# Side-chain swaps in a nanobody against a Bacillota NUDIX domain protein

The target is a NUDIX domain protein from Bacillota.

Target sequence: MKFNRTLTATVYIVNKDKVLLHNHKKYNTIFPVGGHIEADELPHEAALREAYEESGLKVNLYNDEKQLDLGRVQQLPRPINLLLENIGHEQENIDFIYFATTDTLNLRPGRGESSEFYWLTKEEIISNEDIKPHIREMALRALEYLS

Starting nanobody, numbered sequentially along the chain: QVQLVESGGGLVQAGDSLRLSCAASGRFFSLGTFGWFRQALGKEREFVAVIRGSLSNTYYTDSVKGRFTISRDNAKNTVYLQMNSLKPEDTAVYYCARMRISTSEGGLSEDEYDYWGQGTQVTVSS

The two are predicted to dock like this:
């Protein structure tokens, strides 16, 4: 059996001691903002676009890599992690995981979206049994890095 | 779709107790932030109490502290307002509300809430 694989970018957005997760109206779990990387799009560009489209936030990507002068080669912001996520129906996402900060809690979610958004503390993430393990681990790491 | 239905209002005497219920639909009730507001005749709607997020962090307006307790039952998807030592000044229509954007803070302003019930009347006679 072969899986169809697509590229996705995901952003764990932190403000102070809280990370942003949301529930799309059709899902049984909460997860970060994110989506497919388009054919003409770089992974970090997809991360920024999806964060803005879904939450209305303009975010600053975390990047701890030393910036090198590589001549004509452009160094891109490194994702914190890469995950191969099985999403069912013989489909997998190669998910580029970014952490980011924002300086506002005010969201402007896209129109027609009915999902709820949650600014969650470390304690809330630890205690919530409905959060999938990989989301919990990445959310806790985002808070560790950026709060 | 989030829907909120209040119940438990009525006519009571000063000093009595009353418990309001707010049955909530929608997913992830235990992560939600819910508030109680009230509106007396001829006045603006005012904050009463909030219960926030999965840790059930609570806050109350000064005039009800020690008398009112907000709580919830996640198994029943229901938020409660236990009102003790009622005064005529507590007479109002009481509204349950839920945030679309939940946090462990805030919830004191009606502008922060996106879903509202129809309200239940509480009348406290002297």

All structures and binding effects described here, however plausible, are computed rather than measured.

## Trial 1: L31A, R98K and R100N

Binder L31, in CDR1, rests against target I30 and Y118. In CDR3, R98 forms a salt bridge with target E116, while R100 lies against P109 and hydrogen-bonds to the backbones of S115 and F117. Applied to the starting design, these swaps are predicted to strongly disfavor binding.

The variant has no reliable bound position, so its contacts are unknown and no single swap can be blamed. The starting sequence remains the working design.

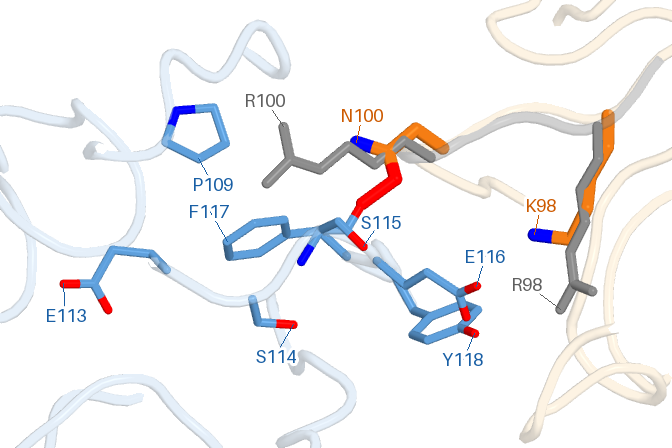
R100N and R98K are shown near target P109, S115, E116 and F117, with old side chains gray, new ones orange and target residues blue. Dashes in these pictures mark polar contacts in a single prediction; the text counts only contacts that most of the models share.

## Trial 2: I101M, T103V and Y115Q

In CDR3, I101 sits against target L107 and F117, T103 meets target W119, and Y115 grazes target E116. By the model's reckoning, this variant is a much weaker binder than the working design.

Its placement is uncertain. Disturbed hydrophobic packing is one possible cause, but the swaps cannot be separated.

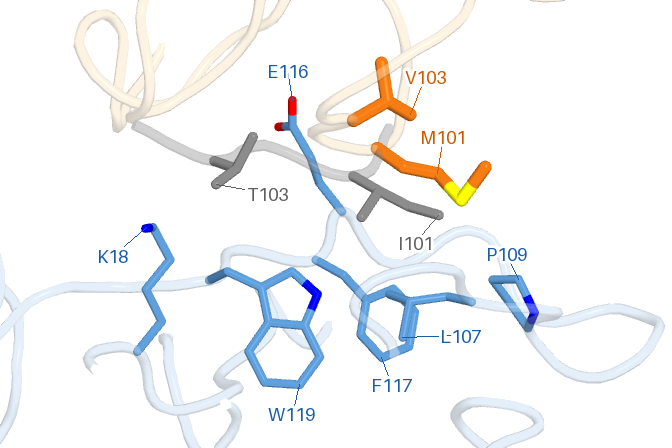
I101M and T103V are shown with target L107, F117 and W119.

## Trial 3: R100Y

Binder R100 pairs its backbone with target F117, while its side chain reaches P109 and the S115 backbone. Were the binder to take on R100Y, the expected result would be a large loss of binding.

No dependable complex emerges. A rigid tyrosine ring probably cannot reproduce the reach and hydrogen bonding of arginine.

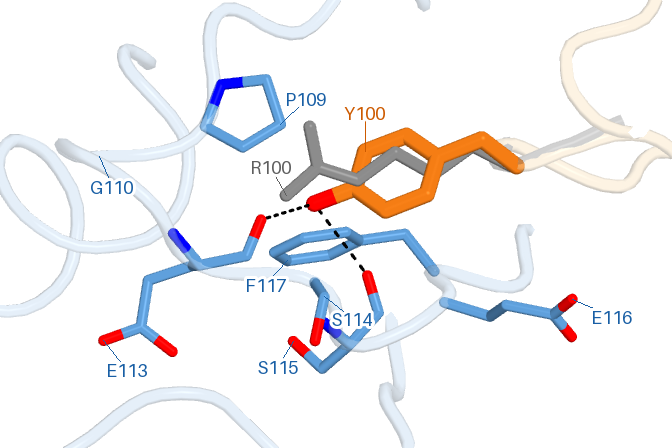
R100Y is shown with target P109, S115, E116 and F117.

## Trial 4: F28Y

CDR1 residue F28 nestles against target N23 and the loop residues N28, T29 and I30. For F28Y, the computed binding verdict is unfavorable.

Tyrosine keeps most of this packing, reaches target D130 and hydrogen-bonds to the backbones of N28 and T29. The new bonds may not repay the cost of stripping water from the hydroxyl, and the working design keeps phenylalanine.

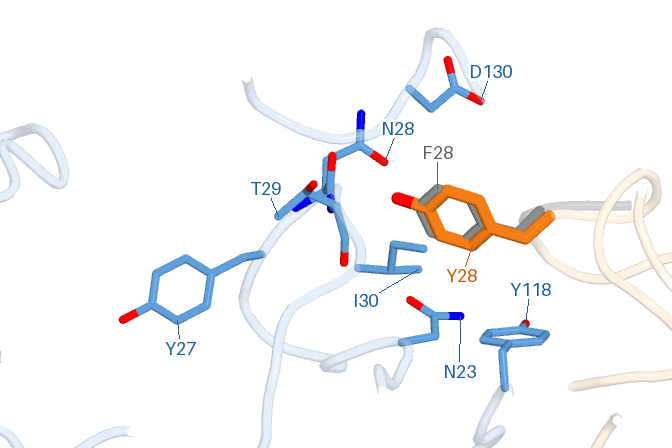
F28Y is shown with target N23, N28, T29, I30 and D130.

## Trial 5: G32A, S54M and L55F

G32 in CDR1 has no stable target contact. In CDR2, S54 brushes E124 and S127 on a target helix, and L55 rests on E123 and E124. As a variant of the working design, this combination is predicted to be a stronger binder of the target.

M54 now packs against target E124 and S127, F55 spans E123, E124 and S127, and A32 just reaches Y118. The larger side chains plausibly cover the helix more fully, although no swap is tested alone. All three enter the working design.

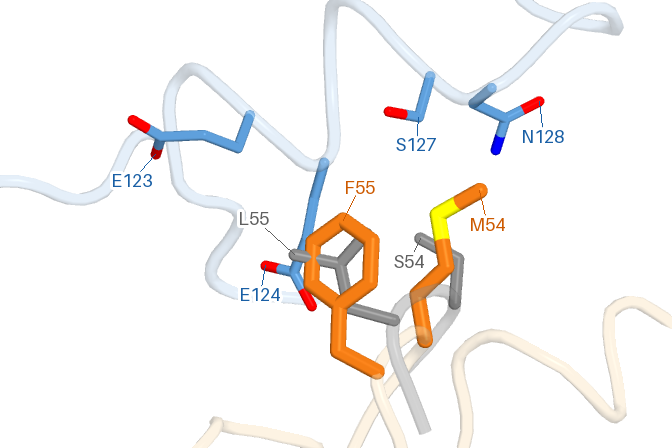
L55F and S54M are shown with target E123, E124, S127 and N128.

## Trial 6: G53K

G53 in CDR2 makes only glancing contact with target E124. Applied to the working design, G53K is predicted to strongly disfavor binding.

The variant cannot be placed with confidence. Although lysine could in principle pair with the glutamate, this position may lack room for a long side chain or need glycine's backbone flexibility.

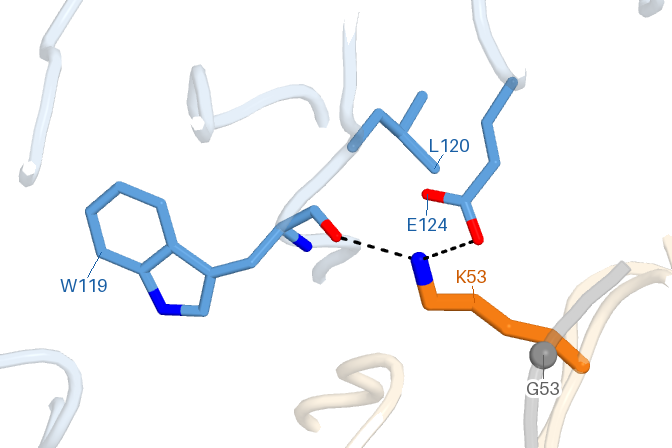
G53K is shown with target W119, L120 and E124.

## Trial 7: G53R, M54S and T103W

Binder G53 grazes target E124, M54 lies on E124 and S127, and T103 now only skims K18, L105 and W119. By the model's reckoning, this variant binds far more weakly than the working design.

Its contacts are unresolved. Arginine at position 53 may share lysine's difficulty, but the loss of methionine or the bulk of tryptophan could also contribute.

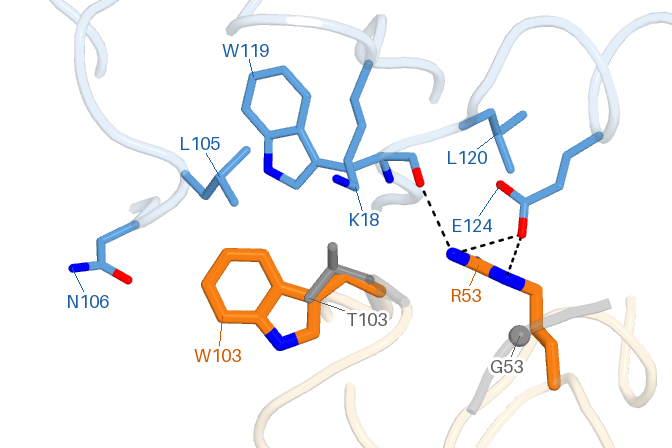
G53R and T103W are shown with target K18, L105, W119 and E124.

## Trial 8: I101L, S104E and Y115T

Binder I101 contacts target L107 and F117, S104 lightly touches K18, and Y115 now rests on E116. Were the binder to take on these swaps, the predicted result would be a large loss of binding.

No trustworthy pose is available to explain it. The changed shape at position 101, the added charge and the lost aromatic ring all remain candidates.

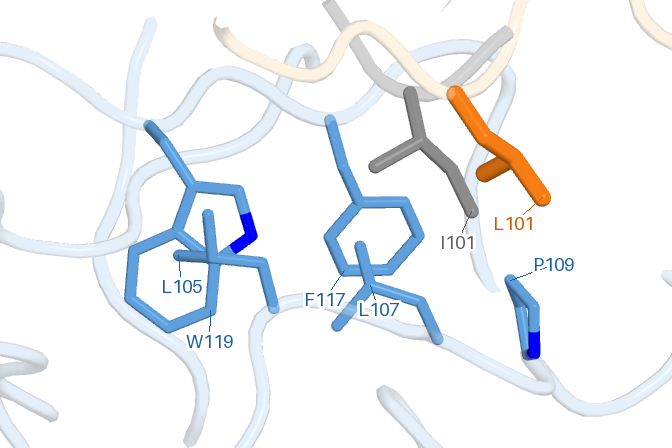
I101L is shown with target L105, L107, F117 and W119.

## Trial 9: I101P

Binder I101 packs against target L107 and F117, and its neighbors R100 and S102 form backbone hydrogen bonds with the target strand. For I101P, the computed verdict is strongly unfavorable.

The model finds no convincing bound arrangement. Proline restricts the backbone and probably distorts the stretch of CDR3 that pairs with this strand.

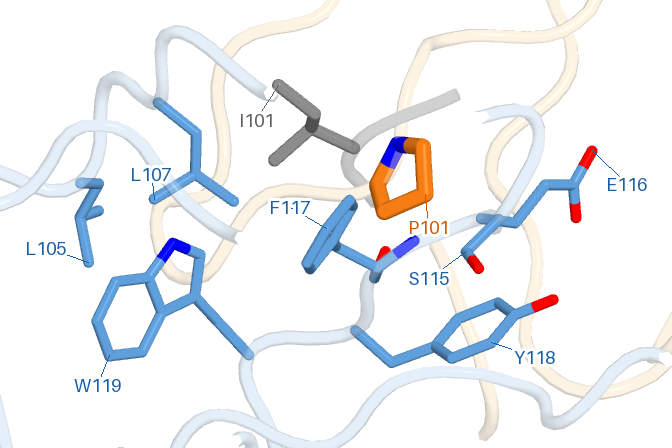
I101P, overlaid on the working design's pose, is shown with target L107, F117 and W119.

## Trial 10: F55K

Binder F55 covers target E123, E124 and S127. As a variant of the working design, F55K is predicted to be a much weaker binder.

Lysine forms a salt bridge with target E123 but gives up the packing along the helix; elsewhere, binder R27 gains contact with target N28. Despite the acidic surface, broad coverage appears to be worth more here than a charge pair.

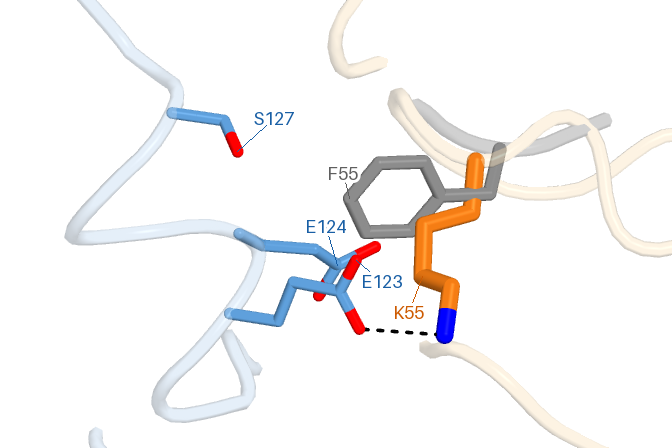
F55K is shown with target E123, E124 and S127.

## Trial 11: L31I

Binder L31 touches both I30 and Y118 of the target. Applied to the working design, L31I is expected to disfavor binding.

Isoleucine keeps Y118 but loses I30, perhaps because branching nearer the backbone changes its fit. Binder R27, M54 and E105 gain packing on target N28, N128 and K18, respectively, which apparently does not compensate.

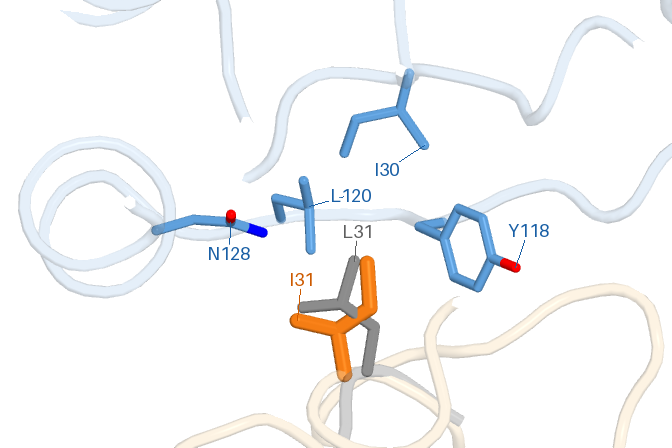
L31I is shown with target I30, Y118, L120 and N128.

## Trial 12: I101E

The side chain of binder I101 lies against target L107 and F117. By the model's reckoning, the I101E variant is a far weaker binder than the working design.

The complex is too uncertain to read contacts from. A likely cause is the cost of placing a charged carboxylate against hydrophobic side chains.

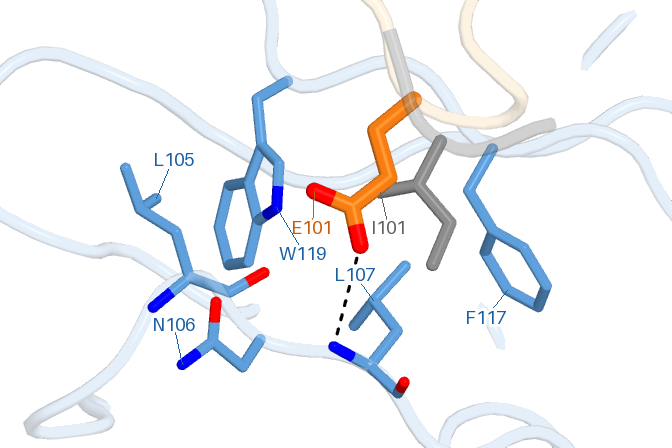
I101E is shown with target L105, L107, F117 and W119.

## Trial 13: E105V

E105 in CDR3 forms a salt bridge with target K18. Were the binder to take on E105V, the modelled result would be a large loss of binding.

Valine makes no lasting contact with the target. It is short and uncharged, so the lost pairing with K18 is the probable explanation.

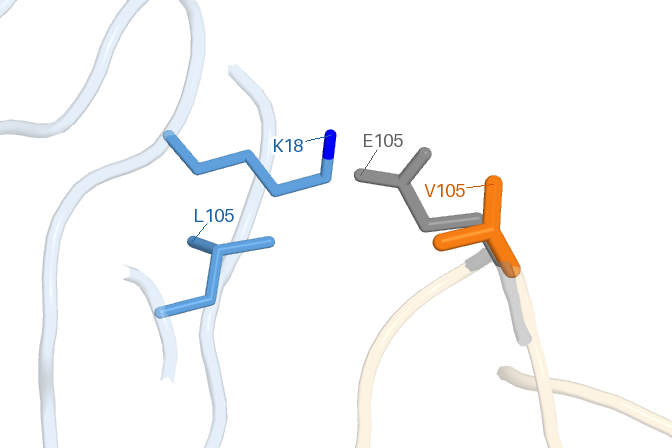
E105V is shown with target K18 and L105.

## Trial 14: I101V

The working design still has I101 against target L107 and F117. For I101V, the predicted binding verdict is favorable.

Valine keeps both partners, and binder E105 gains packing on target K18. Valine preserves isoleucine's hydrophobic, beta-branched character, which suits an extended backbone, and its smaller size may let CDR3 settle more comfortably. The swap joins the working design.

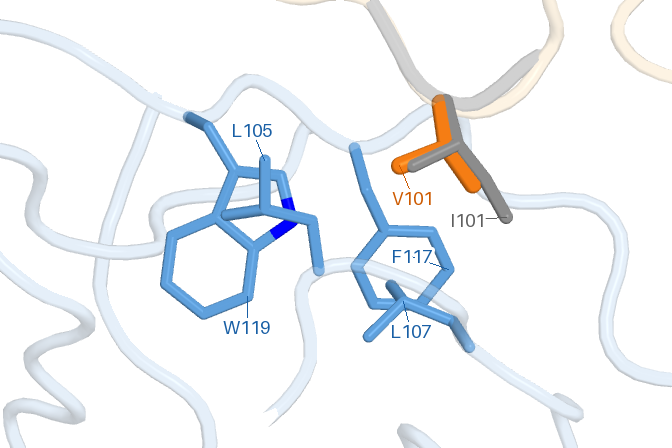
I101V is shown with target L105, L107, F117 and W119.

## Trial 15: M99A

M99 in CDR3 has only marginal contact with target E116. As a variant of the working design, M99A is predicted to be a stronger binder.

Alanine touches E116 just as lightly, while binder L31 loses its packing on target I30 and binder E105 its packing on K18. These contacts do not explain the gain, and they suggest that losing I30 may not fully account for trial 11. The swap is kept.

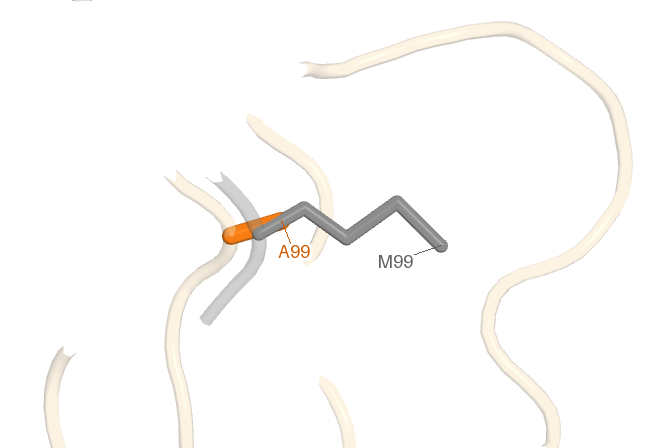
M99A is shown with no target residue near enough to be drawn.

## Final design

The best design overall carries G32A, S54M, L55F, M99A and I101V, and is predicted to bind far better than the starting nanobody, with a confidently modelled interface.

Final sequence: QVQLVESGGGLVQAGDSLRLSCAASGRFFSLATFGWFRQALGKEREFVAVIRGMFSNTYYTDSVKGRFTISRDNAKNTVYLQMNSLKPEDTAVYYCARARVSTSEGGLSEDEYDYWGQGTQVTVSS

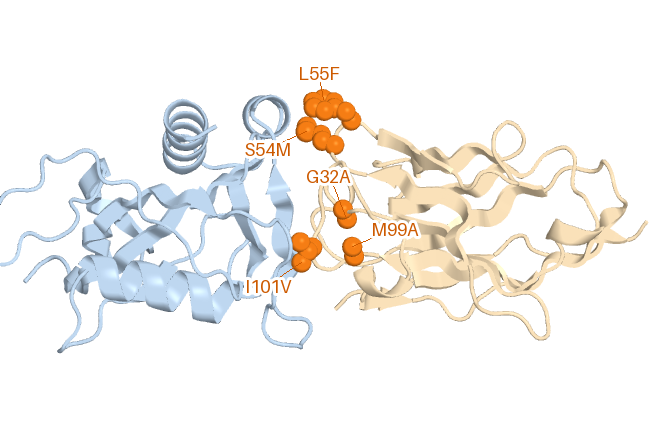
The whole final complex is shown with the target pale blue, the binder pale orange and side chains that differ from the start as orange spheres.

## What the predictions favor

The predictions favor a CDR3 that runs along the target strand, with the backbones of binder R100 and S102 bonded to target F117 and, for S102, W119. Position 100 prefers arginine to tyrosine, position 101 suits a compact, beta-branched hydrophobic residue, and position 105 favors glutamate opposite target K18. Binder R98 pairs with target E116 and T103 meets W119, although neither is tested alone. Alanine outperforms methionine at position 99.

In CDR1, the favored residues are phenylalanine at 28, against the target loop around T29, and leucine at 31, against target Y118. In CDR2, the best design covers the target helix with the large nonpolar side chains of M54 and F55, next to glycine at 53.

The predictions argue against proline or glutamate at 101, long basic residues at 53, an added hydroxyl at 28, isoleucine at 31 and valine at 105. They also discourage trading aromatic packing at 55 for a salt bridge, even though the target surface there is acidic.